Fitting an antibody to a Pedobacter response regulator

A phenylalanine stands out from one helix of our target, a response regulator from Pedobacter, its greasy ring just a turn away from a charged aspartate. An antibody Fv is modelled against this mixed surface. Every structure here is predicted, and every effect comes from comparing computed interfaces, not from measurement.

Target: MRKKVHVVEDDEDIRFIIEFTLQDAGYDVSVSASAYDFKKHMVHHHPDLILMDIRLPDGDGLQLCKNLKEGSGTEEVPVILMSAHFPQHEMIDQYFANDFLSKPFELKTLLKRIEDHI

Starting antibody: VH: QVQLLESGGGLVQPGRSLRLSCAASGFTLSDDSMHWVRQPPGKGLEWVSGSFFTGTKTVYADSVKGRFTISRDSAKNSLHLQMNSLRVEDTALYYCAKVTNIVLSDDYIDFNLDIWGQGTMVTVSS VL: AIRMTQSPSSLSASVGDRVTITCRASQSSSNSYNWYQQKPGKAPNLLIYAASKRASGVPSRFSGSGSGTDFTLTISSLQPEDFATYYCQQFYGLTMTFGGGTKVEIK

HC and LC mark the antibody's heavy and light chains, each numbered sequentially; unprefixed residues belong to the target. Initially, HC CDR2 covers that pair, Phe20 and Asp24, HC CDR3 runs alongside Pro104 to Leu107, and the LC loops meet Asp11, Asp13 and Phe16. Each round edits the best design so far, the incumbent, and is judged against it.

Problem: What does LC p.Gly93Arg do?

Solution: Predicted affinity rises, and the edit stays. This CDR3 glycine only grazes Phe16, whereas arginine lies against it and forms salt bridges with Glu12 and Asp13. A long, positive side chain plausibly suits an aromatic ring bordered by acids.

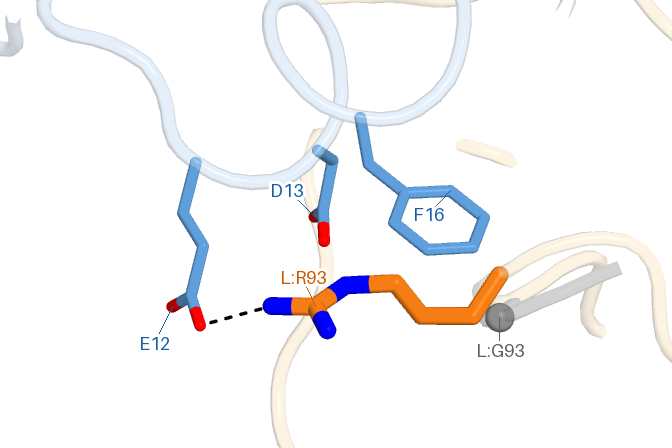
LC p.Gly93Arg beside Glu12, Asp13 and Phe16, with the old side chain gray, the new orange and target residues blue. Dashes in these pictures mark polar contacts in a single prediction; the discussion ignores those that don't recur across predictions.

Problem: How do HC p.Leu104Ser and HC p.Ser105Pro fare in CDR3?

Solution: Predicted affinity falls sharply. HC Leu104 nestles among Ile14, Ile18, Phe105 and Leu107 and hydrogen-bonds backbone to backbone with Phe105; serine loses all of this. The proline gains contact with Ala84, Lys103 and Pro104 but may distort the loop. Both edits are dropped.

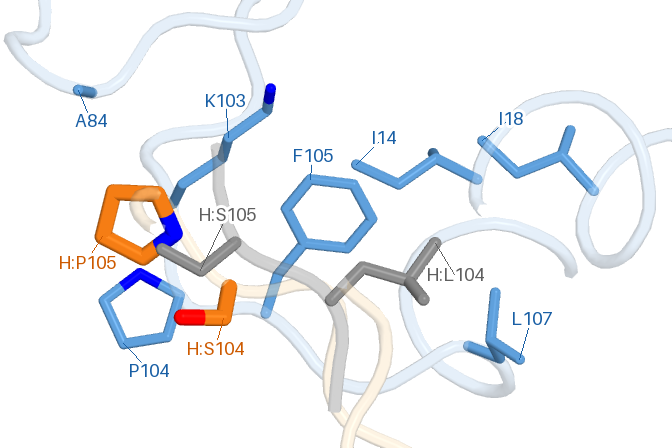
HC p.Leu104Ser and HC p.Ser105Pro near Ile14, Pro104 and Phe105.

Problem: What about HC p.Phe52Trp with LC p.Lys53Ser, each in its chain's CDR2?

Solution: The pair raises predicted affinity and joins the incumbent. HC Phe52 rests on Phe20 alone; the larger tryptophan also reaches Ile17, Thr21 and Asp24, and hydrogen-bonds to Thr21. LC position 53 has no stable target contact either way, so tryptophan is the likelier cause, though it is not tested alone.

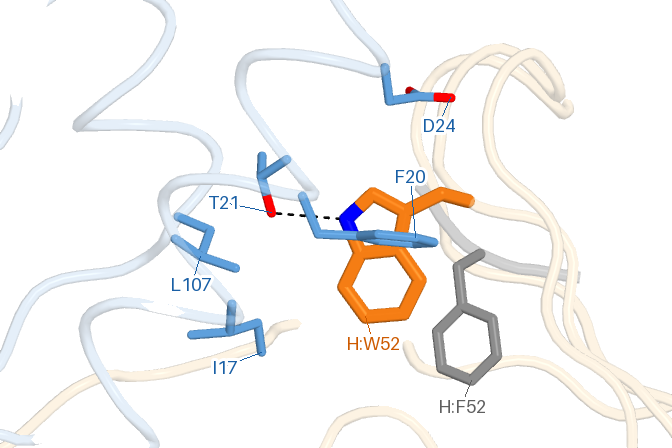
HC p.Phe52Trp with Ile17, Phe20, Thr21 and Asp24.

Problem: What follows from the CDR3 edits HC p.Val103Met and LC p.Tyr92Gly?

Solution: Predicted affinity falls, so neither stays. Methionine extends valine's Pro104 contact to Phe105 and Glu106, but glycine gives up tyrosine's packing against Asp13. That loss, or a floppier loop, may outweigh the added reach.

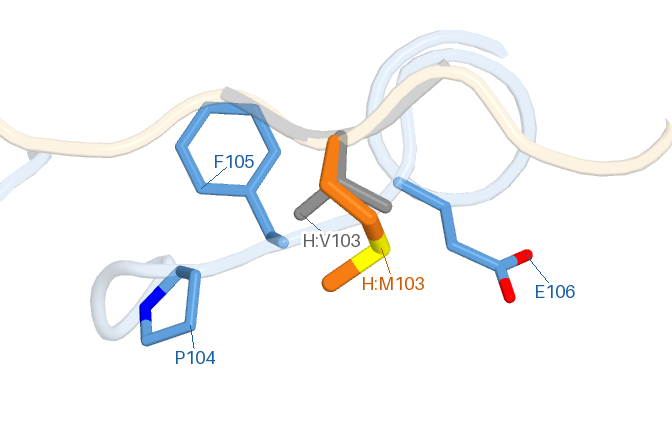
HC p.Val103Met beside Pro104, Phe105 and Glu106.

Problem: How does CDR3 take HC p.Leu104Ile with HC p.Ser105Tyr?

Solution: Predicted affinity rises, and both carry forward. Isoleucine trades Ile18 for Ile14 while keeping Phe105, Leu107 and the backbone bond. Tyrosine settles against Pro104, which serine only skims, and HC Phe111 now meets Ile17. Aromatic rings often pack well on proline, but either edit could be responsible.

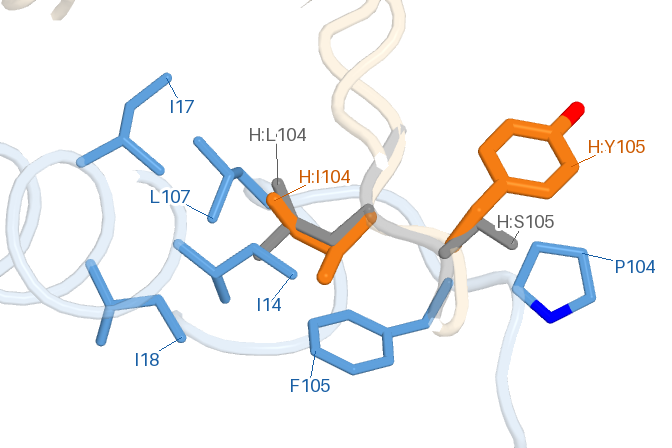
HC p.Leu104Ile and HC p.Ser105Tyr among Ile14, Pro104, Phe105 and Leu107.

Problem: What comes of HC p.Gly55Asn in CDR2 plus HC p.Ile102Leu in CDR3?

Solution: The result is a fall in predicted affinity. Leucine preserves isoleucine's contacts with Leu107. Asparagine adds hydrogen bonds to Asp24, but neighboring HC Thr54 loses some of its own and HC Trp52 stops packing against Thr21, suggesting a disturbed loop. The incumbent stands.

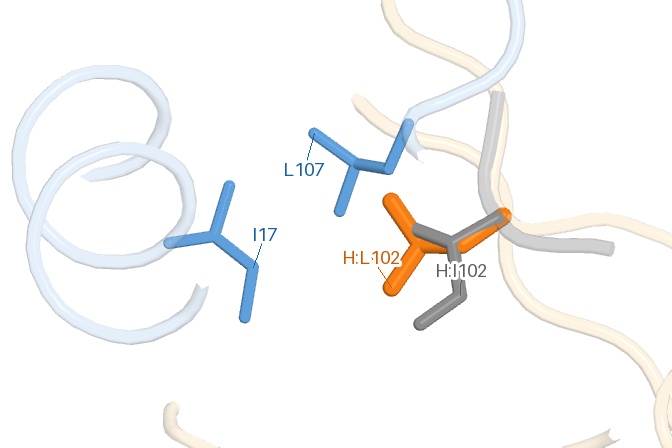
HC p.Ile102Leu with Ile17 and Leu107.

Problem: What if LC p.Ser29Arg and LC p.Arg93Tyr move the arginine from CDR3 to CDR1?

Solution: Predicted affinity holds about level, and the incumbent remains. Where serine brushes Asp13, the new arginine forms salt bridges with Glu12 and Asp13. Tyrosine keeps the Phe16 contact and replaces the old Glu12 salt bridge with a hydrogen bond. Apparently either loop can supply the charge.

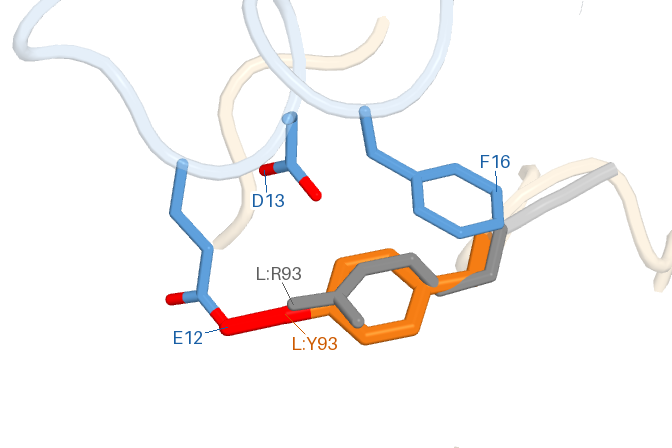
LC p.Arg93Tyr beside Glu12, Asp13 and Phe16.

Problem: How do HC p.Thr54Ser and HC p.Val103Ile compare?

Solution: Little changes in predicted affinity, and neither is adopted. Serine retains threonine's hydroxyl and its hydrogen bonds to Asp24, losing the packing there. Isoleucine sits on Pro104 as valine does.

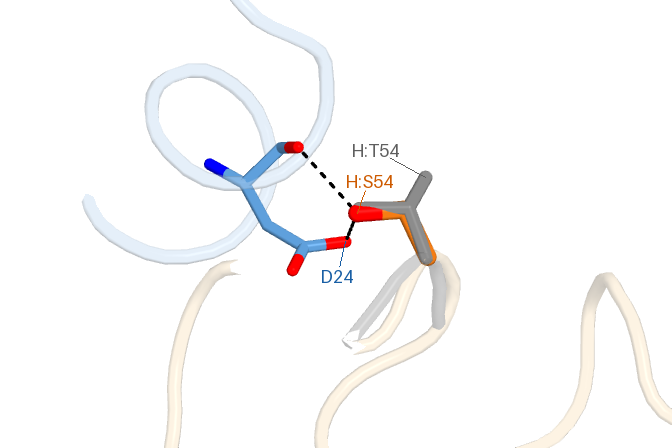
HC p.Thr54Ser at Asp24.

Problem: What is the effect of LC p.Ser30Gly in CDR1?

Solution: Predicted affinity is roughly steady, so serine stays. Glycine forfeits the hydrogen bonds to Asp11 and Asp13, while LC Tyr92 gains packing against Asp13. Perhaps that compensates, or those bonds offer little over bonds to water.

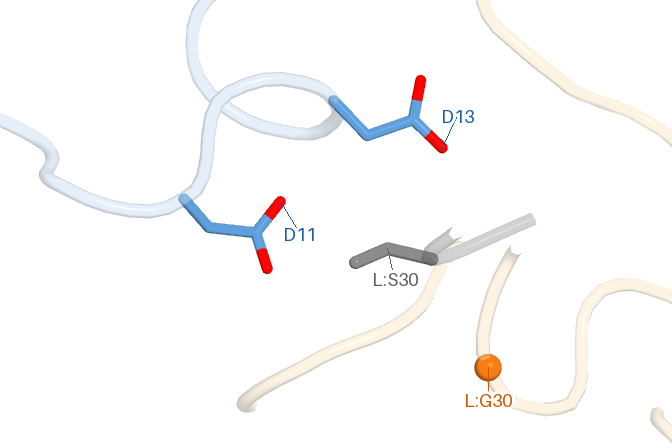
LC p.Ser30Gly near Asp11 and Asp13.

Problem: What happens when HC p.Thr54Ser accompanies HC p.Tyr105Pro?

Solution: A steep fall in predicted affinity rules the pair out. Serine again keeps the Asp24 hydrogen bonds, but proline scarcely reaches Pro104, tyrosine's partner, and HC Val103 loses its hold there too. Since the serine edit seems harmless in its earlier round, proline is the probable cause.

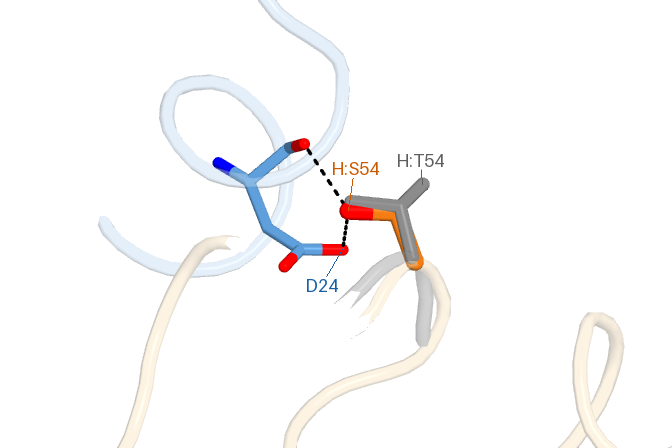
HC p.Thr54Ser next to Asp24.

Problem: Where do LC p.Asn31Gly and LC p.Tyr92Phe lead?

Solution: Predicted affinity hardly moves, and both are set aside. Glycine loses asparagine's glancing contact with Asp13, and either aromatic ring merely brushes that residue. Both positions appear peripheral in this incumbent.

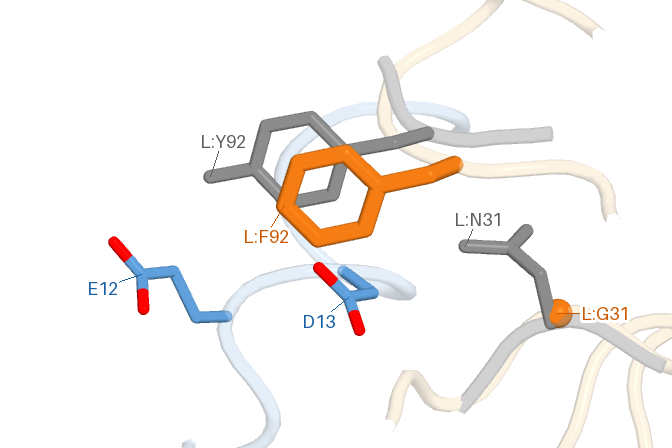
LC p.Asn31Gly and LC p.Tyr92Phe near Glu12 and Asp13.

Problem: How does CDR2 respond to HC p.Thr54Tyr?

Solution: Predicted affinity is essentially unchanged, leaving threonine in place. Tyrosine sheds some hydrogen bonds to Asp24 but reaches Ala25, and HC Thr56 picks up a bond to the Asp24 backbone. The exchanges may cancel.

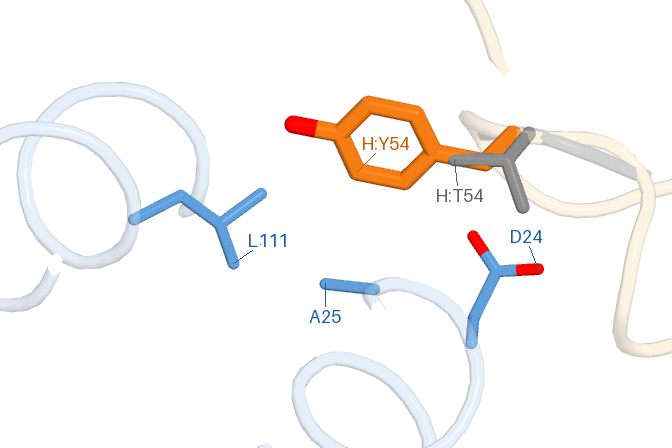
HC p.Thr54Tyr with Asp24, Ala25 and Leu111.

Problem: What does HC p.Phe111Val do in CDR3?

Solution: It leaves predicted affinity about the same and is not kept. Valine loses the ring's contact with Ile17. Meanwhile HC Phe53 takes over Ile17 and Phe20 from HC Trp52, which may keep that surface adequately covered.

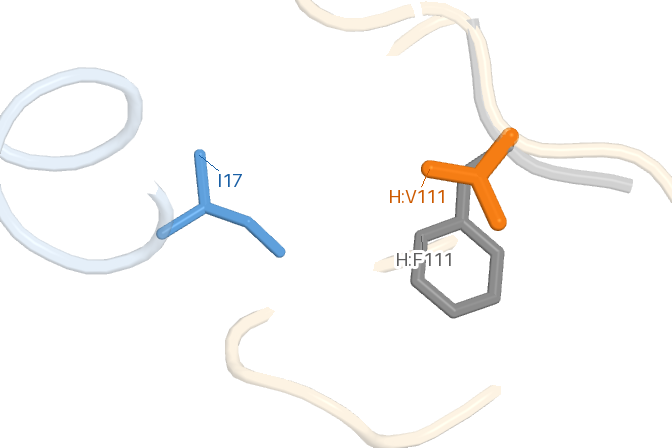
HC p.Phe111Val near Ile17.

Problem: What about HC p.Asp106Asn together with LC p.Ser30His?

Solution: The round ends about even in predicted affinity, with the incumbent retained. Neutral asparagine loses the salt bridge to Arg55 but still meets Ala84. Histidine preserves serine's hydrogen bonds and adds packing against Asp11. Either the bridge matters little or histidine offsets its loss.

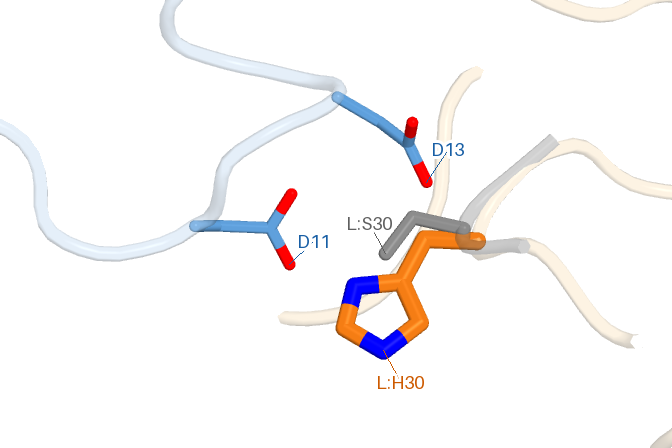
LC p.Ser30His beside Asp11 and Asp13.

Problem: How do HC p.Phe53Trp and LC p.Ser29Pro turn out?

Solution: Predicted affinity falls, and both are discarded. Tryptophan exchanges Leu111 for Lys108 and loses a backbone bond to Asp24, while HC Trp52 lets go of Ile17 and Thr21. Adjacent tryptophans may crowd each other. Proline, like serine, only grazes Asp13, though it could contribute.

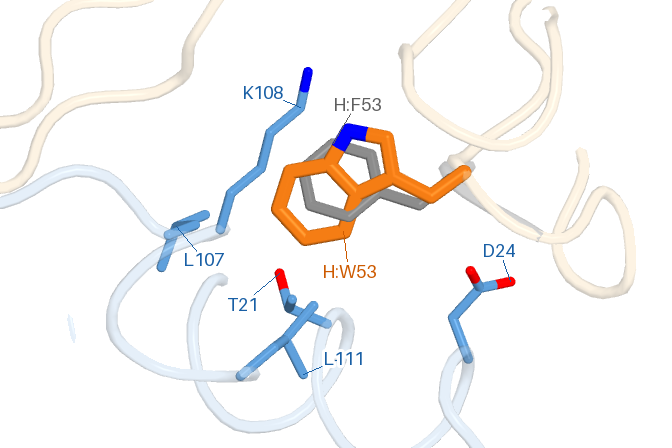
HC p.Phe53Trp among Thr21, Asp24, Lys108 and Leu111.

Problem: What results from HC p.Val103Tyr with HC p.Ile104Met?

Solution: Predicted affinity falls a long way, so the incumbent holds. Tyrosine leaves Pro104 for Phe105 and a hydrogen bond to Glu106; methionine keeps isoleucine's contacts and adds Ile18. Elsewhere, HC Trp52 and HC Phe111 lose Ile17. Extra bulk may shift the fit, but the contacts do not fully explain so large a fall.

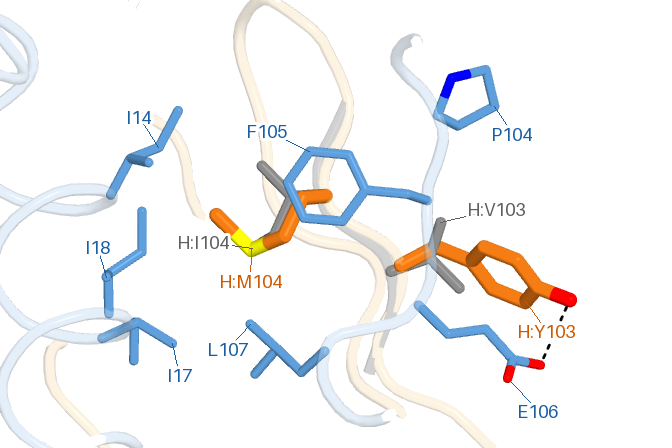
HC p.Val103Tyr and HC p.Ile104Met near Ile18, Pro104, Phe105 and Glu106.

The best design combines HC p.Phe52Trp, HC p.Leu104Ile, HC p.Ser105Tyr, LC p.Lys53Ser and LC p.Gly93Arg. Its predicted affinity is far above the start's, and its interface is modelled with confidence.

Final antibody: VH: QVQLLESGGGLVQPGRSLRLSCAASGFTLSDDSMHWVRQPPGKGLEWVSGSWFTGTKTVYADSVKGRFTISRDSAKNSLHLQMNSLRVEDTALYYCAKVTNIVIYDDYIDFNLDIWGQGTMVTVSS VL: AIRMTQSPSSLSASVGDRVTITCRASQSSSNSYNWYQQKPGKAPNLLIYAASSRASGVPSRFSGSGSGTDFTLTISSLQPEDFATYYCQQFYRLTMTFGGGTKVEIK

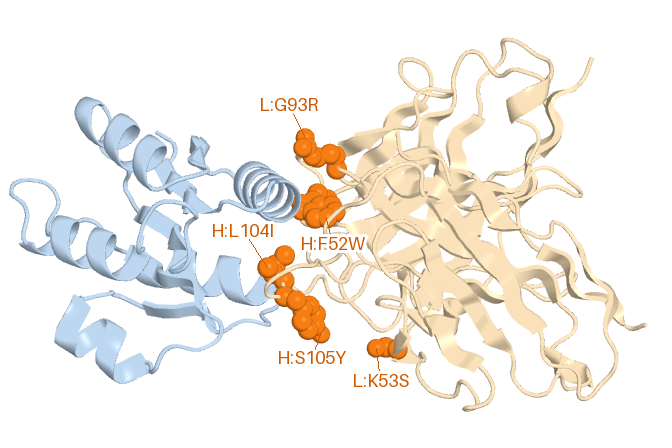
The final complex, with the target pale blue, the antibody pale orange and changed side chains as orange spheres.

What does this target want? The predictions favor an HC CDR3 that pairs its backbone with Phe105 and Leu107, with a compact branched side chain at HC 103, a branched hydrophobe at HC 104 and tyrosine at HC 105 against Pro104. Along the helix, they favor tryptophan at HC 52 over Phe20 and Thr21, phenylalanine beside it, hydrogen-bond partners around Asp24, and an LC arginine near Glu12. HC 54, HC 111 and LC 30 tolerate the changes tried.

The predictions argue most clearly against proline at HC 105. More tentatively, because these edits come in pairs, they disfavor serine or methionine at HC 104, methionine or tyrosine at HC 103, tryptophan at HC 53, asparagine at HC 55 and glycine at LC 92. Extra contacts at one position often fail to raise predicted affinity when other residues lose theirs.